# Side-chain swaps in a nanobody against ribosomal protein uS10

Target, small ribosomal subunit protein uS10 from Caldicellulosiruptor bescii: MSKAQRMRIKLKSFDYKLLEQSAKKIVETAKNTGAEVSGPVPLPTDREVITIIRAPHKYKDSREQFEIKTHKRLIDIIKPTQKTVDALMRVELPAGVDIEIKLKEV

Starting nanobody (VHH): EVQLVESGGGLVQPGRSLTLSCAASGFTFDKTIHGWYRQAPGKQRELVAAIIKKDVFPADSVKGRFTISRDNAKNSIYLQMNSLRPEDTALYYCARTGLSDSPNGLVWGQGTQVTVSS

A model of the two together, with the target as the first chain:
């Protein structure tokens, strides 16, 4: 009985350029081993607003707001081989790119 | 500093079993890929099995015989090797992927020798 596997990779980063570069590297790495790749597909961006109170008596408005956007990408690798997994294990991601990997049966 | 230390290797007869252990230090387990590699004399280092959280990916050559597992509380990774064959003779390395937000690349231990011979 043969089990087909799918590797689902979710990438997150505050930096969309690092995210795009990382997603491209992963897709290219997997394709070079002969694996079928779907994506990268953008997922909805998470948005968080942080308000910081500055030194109050020096300015009329003592508040600043920072917007933190978390960009996300989804990549599926269909029926990854030994070579695919080995190649992916050797990929280095820059700091600031978070990764989550799951293996699924098809 | 990230450090991986393998143990549990030895000389065994064909058909027997061994359990390899890998103690990790200098980082905490999370969403990264861990694995076991092996290198036989004159051959390139090859992936034996990988684990991502609770999901496992054994190489075809060892599927059904070898089982990779992890214990996050002990920062340890294990390889249960059953029905050993002479072709399983190799130096076995524990590995942690560079596919993570860590600045370190793929990290290896020093290896533990497994010899399967009559």
């Amino acid at each position: 009985m043969s089990k087909a596997q799918r590797m689902r990779i979710k990438l997150k980063s505050f930096d969309y350029k690092l995210l795009e570069q990382s997603a491209k590297k992963i897709v290219e790495t997997a394709k070079n081993t002969g694996a079928e790749v779907s994506g990268p597909v953008p997922l909805p961006t998470d948005r968080e607003v942080i308000t910081i109170i500055r030194a109050p008596h020096k300015y009329k408005d003592s508040r600043e707001q920072f917007e933190i956007k978390t960009h996300k990408r989804l990549i599926d690798i269909i029926k990854p081989t030994q070579k695919t997994v080995d190649a992916l294990m050797r990929v280095e991601l820059p700091a600031g790119v978070d990764i989550e990997i799951k293996l699924k049966e098809v | 500093e990230v450090q991986l230390v393998e143990s549990g290797g030895g000389l065994v007869q064909p058909g027997r079993s061994l359990t390899l252990s890998c103690a990790a230090s200098g980082f905490t387990f999370d969403k990264t890929i861990h694995g076991w590699y092996r290198q036989a004399p004159g051959k390139q280092r090859e992936l034996v099995a990988a684990i991502i959280k609770k999901d496992v990916f054994p190489a075809d050559s060892v599927k059904g015989r070898f089982t990779i597992s992890r214990d996050n509380a002990k920062n340890s990774i294990y390889l249960q090797m059953n029905s050993l064959r002479p072709e399983d003779t190799a130096l076995y390395y524990c590995a942690r992927t560079g596919l993570s937000d860590s600045p370190n690349g793929l990290v290896w231990g020093q290896g533990t020798q497994v010899t399967v011979s009559s």

The site combined a helix carrying target residues Q82, V85, D86, M89 and R90, a loop from V91 to V97, and a strand from D98 to L103. In the starting design, binder I33, Y37 and T97 gathered around target M89, CDR2 lay against the strand and the start of the helix, and CDR3 reached the loop. Numbering is sequential along each chain and follows no antibody scheme.

All structures and binding outcomes described here were predicted by a model, and none was measured. Each step was made on the incumbent, the best design up to that point, and compared with it.

## 1. V56T and D101S

In the binder, V56 had no lasting contact with the target, while D101 sat near the like charge of target D98. The modelled interface improved, and both swaps entered the incumbent.

S101 hydrogen-bonded to target D98, and binder N104 gained a hydrogen bond to the backbone of target L93. T56 still made no contact. Relief of charge repulsion was the likelier cause, though neither swap was tried alone.

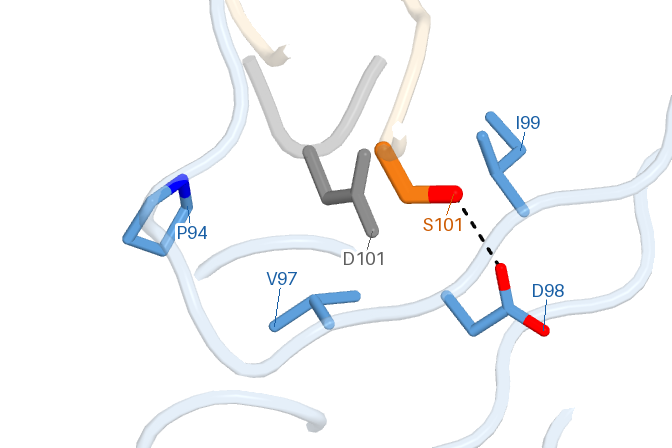
D101S beside target V97, D98 and I99, with the old side chain gray, the new one orange and target residues blue. Here and below, any dashes link polar atoms that lie close in one sampled model; the text goes by what most predictions agree on, which may be fewer bonds.

## 2. T97L and N104A

In CDR3, T97 rested against target M89 and hydrogen-bonded to its backbone, while N104 bonded to the backbone of target L93. With both replaced, the modelled interface deteriorated sharply, and the incumbent stayed.

L97 still touched M89, but neither new side chain could form a hydrogen bond. Binder G98 also lost its backbone bond to M89, and binder L99 left target I26 and L88. The polar groups had probably helped hold CDR3 in place.

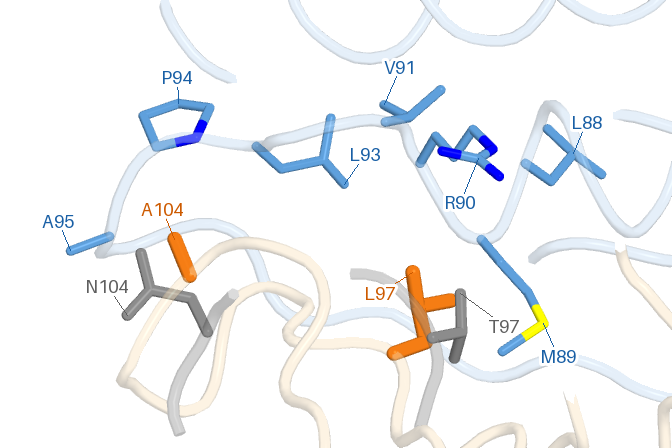
T97L and N104A with target M89, V91 and L93.

## 3. I52Q and L106W

I52 in CDR2 lay against target I101 and L103, and L106 in CDR3 grazed target M89 and E92. A large deterioration of the modelled interface followed, and the pair was dropped.

The variant could not be placed reliably on the target. A polar amide may have suited the hydrophobic strand residues poorly, or tryptophan may have been too bulky.

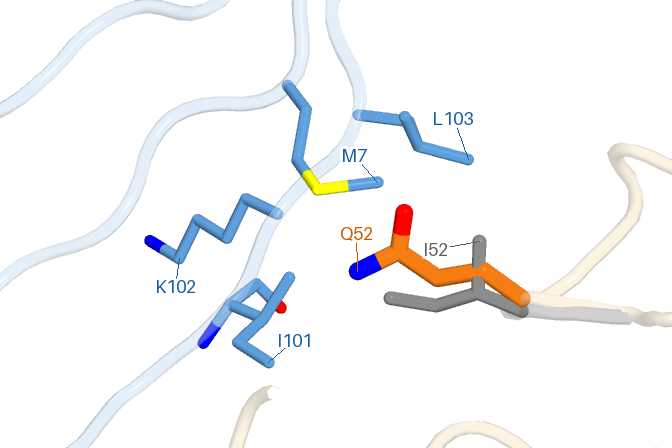
I52Q laid onto the earlier design's pose, near target I101 and L103.

## 4. A50W

The small A50 of CDR2 only brushed target V85 and M89. The modelled interface deteriorated, so alanine was kept.

W50 reached target M7, V85, M89 and I101, but framework Y37 lost its packing against target D86 and M89, as did framework L47 against D86. The indole seemed to gain its contacts by wedging the framework away from the helix.

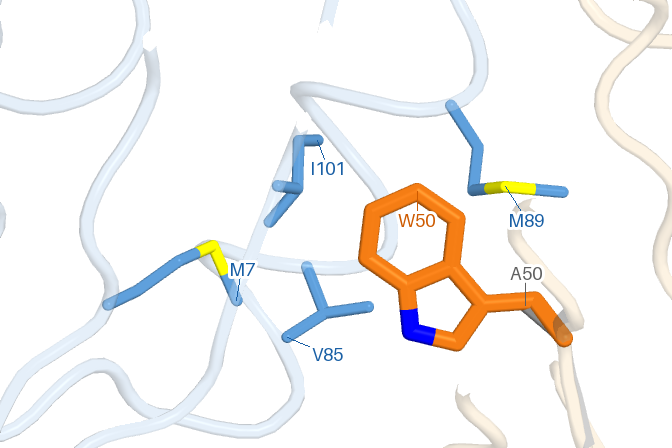
A50W among target M7, V85, M89 and I101, with the old binder laid onto the new pose.

## 5. G35L

G35 in CDR1 made only glancing contact with target M89. Leucine caused the modelled interface to deteriorate severely and was discarded.

No dependable pose emerged. The absence of a side chain at this position may have left room for M89, which leucine would have crowded.

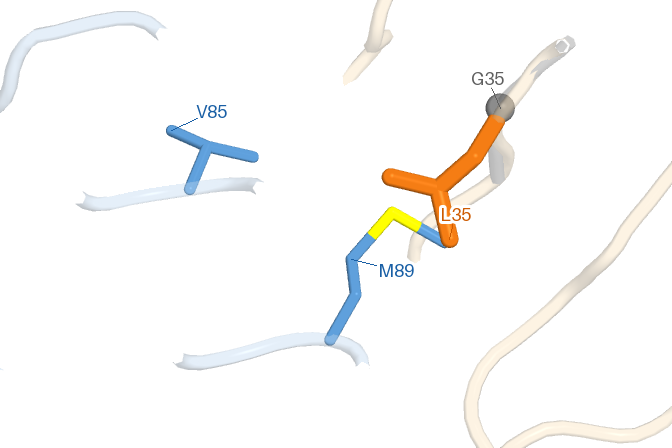
G35L laid onto the earlier design's pose, beside target V85 and M89.

## 6. G98Y and L106M

Binder G98 shared a backbone hydrogen bond with target M89, and binder L106 lightly touched target M89 and E92. The modelled interface deteriorated, and neither swap was retained.

M106 settled against M89, while Y98 found no steady partner. Binder K31 gained a salt bridge to target D98, and binder S101 a backbone bond to target V97. However, binder L99 lost its packing with target I26 and L88 and its backbone bond to V91, suggesting a costly shift of CDR3.

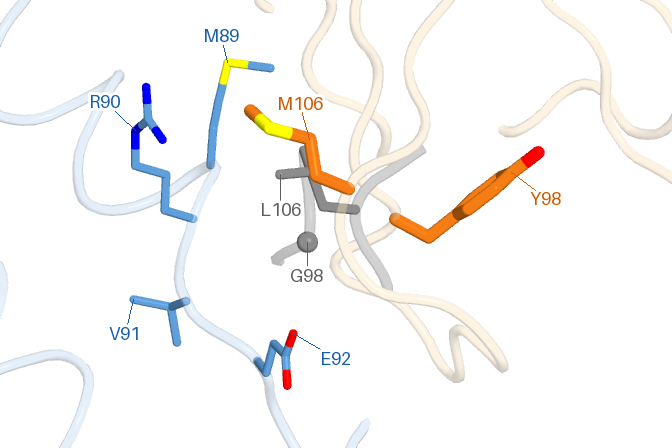
G98Y and L106M with target M89, R90, V91 and E92.

## 7. A50Y and F57I

Within CDR2, A50 skimmed target V85 and M89, and F57 covered target P80, V85 and L103. Here the modelled interface deteriorated greatly, leaving the incumbent in place.

Y50 pressed against V85 and M89, while I57 kept only L103. Target M89 lost its packing with binder I33 and Y37 and its hydrogen bond from binder T97. As in step 4, a ring at position 50 appeared to displace its neighbours, and the shorter reach of I57 may have added to the cost.

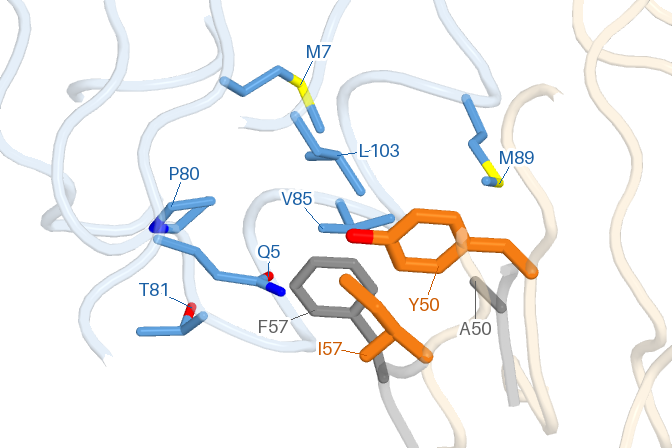
A50Y and F57I with target P80, V85, M89 and L103.

## 8. G35R

This swap put a long, charged side chain at binder G35, on the fringe of target M89. The modelled interface deteriorated steeply, and glycine remained.

The prediction gave no trustworthy placement. Since leucine and arginine fared alike despite their different chemistry, lack of space was the simplest explanation.

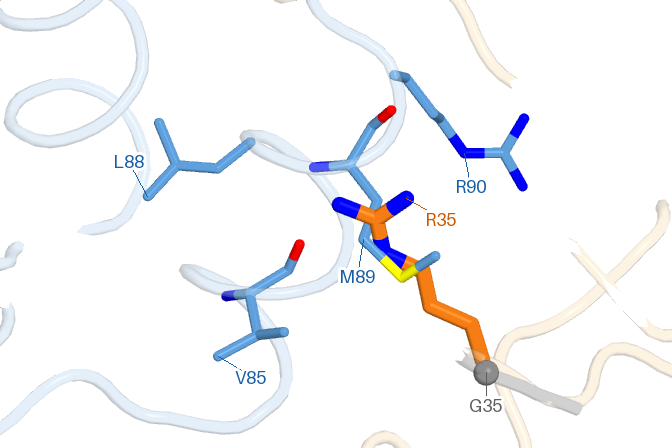
G35R laid onto the earlier design's pose, near target V85, L88, M89 and R90.

## 9. G98K and L99V

Binder G98 bonded to the backbone of target M89. Its neighbour L99 nestled among target I26, L88, V91, L93, I99 and I101 and shared a backbone bond with V91. The modelled interface deteriorated by a wide margin, and both swaps were set aside.

K98 held no contact, and V99 merely grazed target L93, P94 and V97. Binder S101 and N104 lost their hydrogen bonds, although binder L106 gained packing against target M89 and R90. Valine was plausibly too short for the hydrophobic groove, and losing glycine may also have reshaped CDR3.

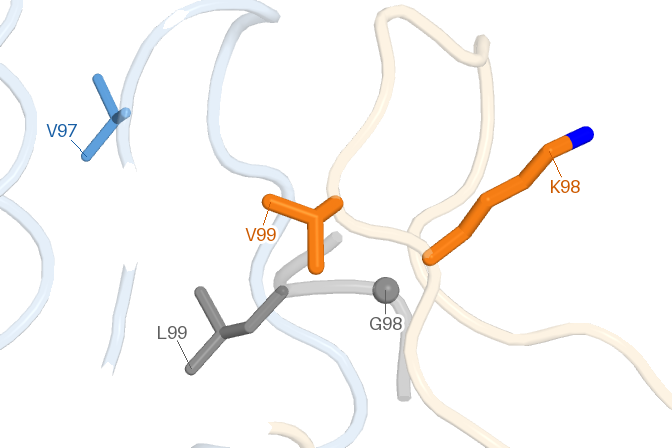
G98K and L99V near target V97, with the old binder laid onto the new pose.

## 10. T97F and G105V

In CDR3, T97 both touched and hydrogen-bonded to target M89, while G105 just reached target E92. The modelled interface deteriorated, and the incumbent stood.

The binder adopted a different pose, with F97 against target P42 and V105 out of contact. One or both of the larger side chains probably fitted the original arrangement poorly.

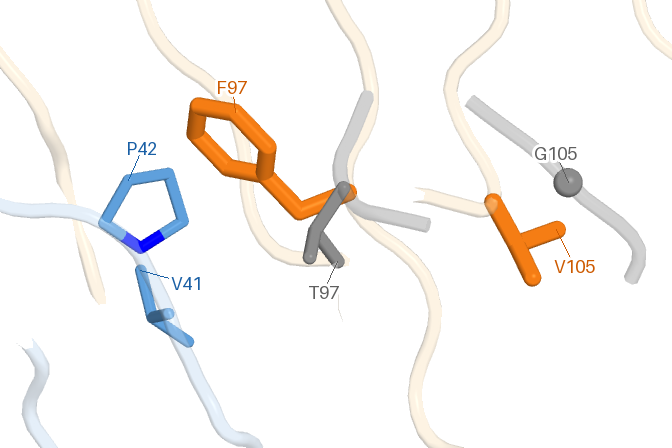
T97F and G105V with target V41 and P42, the old binder laid onto the new pose.

## 11. G98M and N104A

Binder G98 and N104 hydrogen-bonded to the target backbone at M89 and L93, respectively. Replacing them made the modelled interface deteriorate, so neither swap went forward.

M98 had no stable contact, and A104 only brushed L93. Binder L106 gained packing with M89, but binder L99 lost the same contacts as in step 6. Every replacement of G98 had loosened L99, hinting that glycine allowed a favorable loop shape, although each came with a second swap.

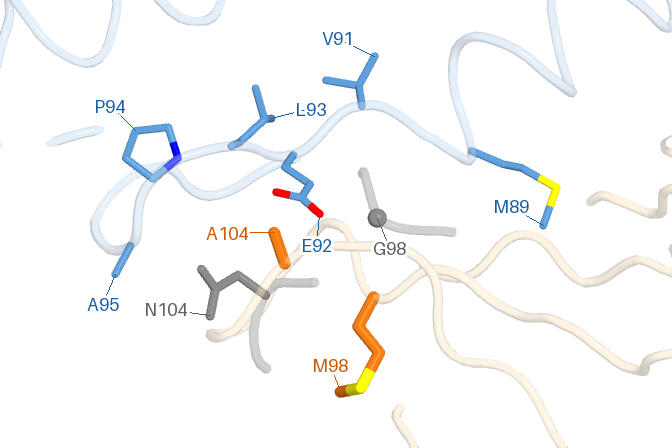
G98M and N104A with target M89, V91 and L93.

## 12. T97R

Binder T97, which lay against target M89 and bonded to its backbone, was now changed alone. The modelled interface improved, and R97 joined the incumbent.

Arginine packed along target M89 and V91 and hydrogen-bonded to the V91 backbone, while binder L99 gained a backbone bond to target I99. The gain came despite the loss of binder G98's bond to M89, binder Y37's packing with M89 and binder I33's with target I101. Unlike leucine or phenylalanine, arginine combines a flexible nonpolar stem with hydrogen-bond donors, which likely suited the carbonyls around the helix end.

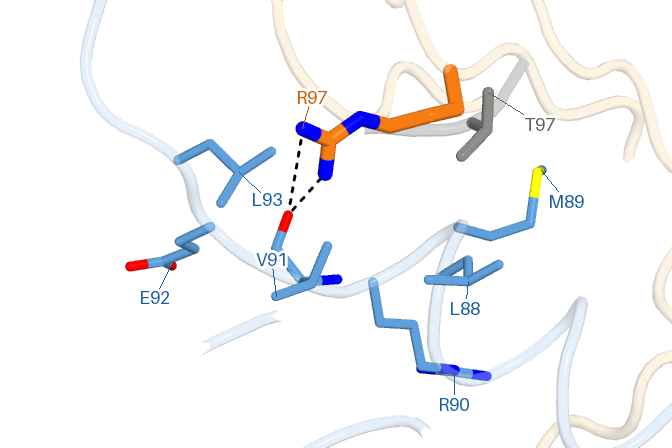
T97R with target L88, M89, R90 and V91.

## 13. G35E and S101T

Binder G35 still grazed target M89, and binder S101 now only skimmed target A95 to D98. The modelled interface deteriorated heavily, and the swaps were abandoned.

No reliable pose was found. Glutamate was the stronger suspect, given the earlier swaps at position 35, but a contribution from T101 could not be excluded.

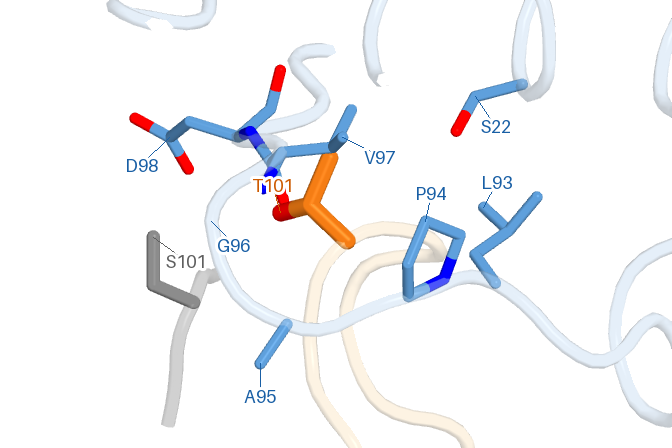
S101T laid onto the earlier design's pose, near target A95, G96, V97 and D98.

## 14. I33V and F57L

I33 in CDR1 touched target M89, and F57 in CDR2 bridged target V85 and L103. The deterioration of the modelled interface was large, and the incumbent was unchanged.

V33 kept M89, whereas L57 kept V85 but lost L103. Framework L47 traded target Q82 for V85. As in step 7, an aliphatic residue at position 57 seemed unable to span helix and strand, though these modest changes did not fully explain so large a drop.

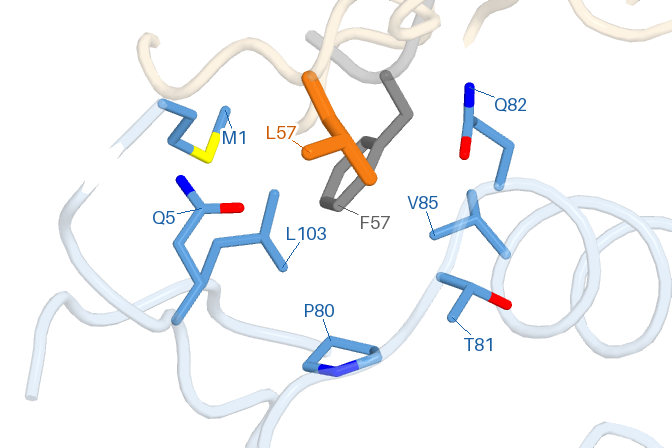
F57L with target P80, Q82, V85 and L103.

## 15. K53G

K53 in CDR2 had begun with a salt bridge to target E100, but by now only brushed target I101 and K102. The modelled interface held about level, and the incumbent kept its lysine.

G53 made no contact. Framework R45 gained a backbone hydrogen bond to target R90, and binder F57 reached target Q82. The lysine apparently contributed little at this stage.

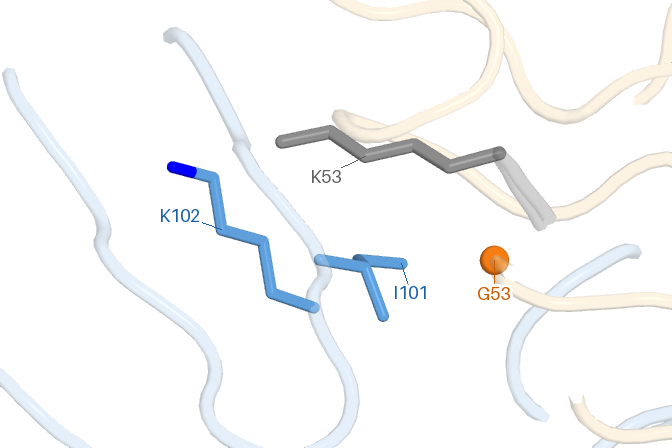
K53G beside target I101 and K102.

## 16. S100G and P103S

In CDR3, S100 lightly touched target V97 and D98, and P103 had no persistent contact. The modelled interface improved, and both swaps were carried forward.

Neither position gained a contact. Elsewhere, binder I33 regained target I101, binder Y37 regained target M89, and binder R45 formed a backbone bond to target R90. A more flexible CDR3 may have let the binder settle, but the two effects could not be separated.

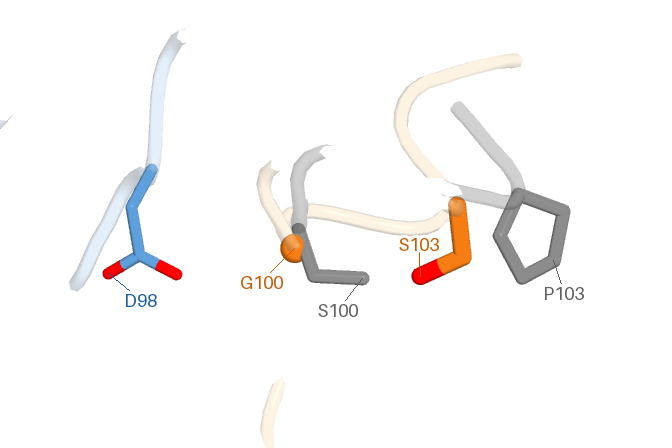
S100G and P103S near target D98.

## The resulting design and what the target favors

The best design came from step 16 and carried V56T, T97R, S100G, D101S and P103S. Its modelled interface was greatly improved over the start and was predicted with confidence.

Final nanobody: EVQLVESGGGLVQPGRSLTLSCAASGFTFDKTIHGWYRQAPGKQRELVAAIIKKDTFPADSVKGRFTISRDNAKNSIYLQMNSLRPEDTALYYCARRGLGSSSNGLVWGQGTQVTVSS

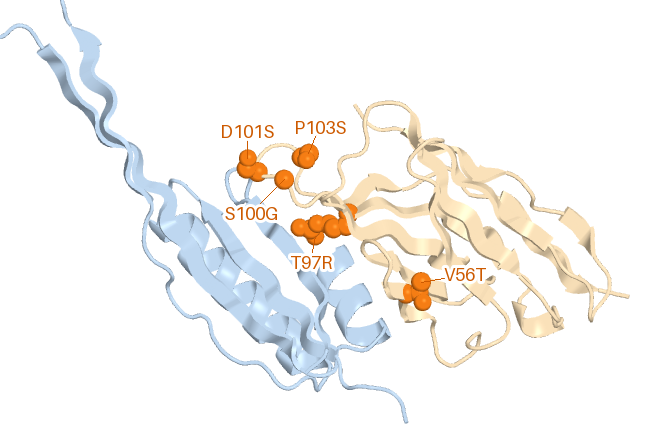
The whole final complex, with the target pale blue, the binder pale orange and side chains that differ from the start as orange spheres.

The predictions favored hydrophobic cover over target V85, M89, I99, I101 and L103. Binder I33, I52, an aromatic F57 and L99 supplied much of it, while framework Y37 touched M89 and hydrogen-bonded to target D86. Around the target loop, they favored hydrogen bonds to the backbone: binder R97 to target L88, M89 and V91, binder S101 to G96, and binder N104 to P94. Near target D98, the preferred design had a neutral serine in place of aspartate, and a salt bridge from binder K31.

Small residues were favored at binder positions 35 and 50, and probably glycine at 98, so added bulk there is the main thing to avoid. On the less certain evidence of paired swaps, the predictions also disfavored purely hydrophobic side chains at 97 and smaller ones at 57 and 99.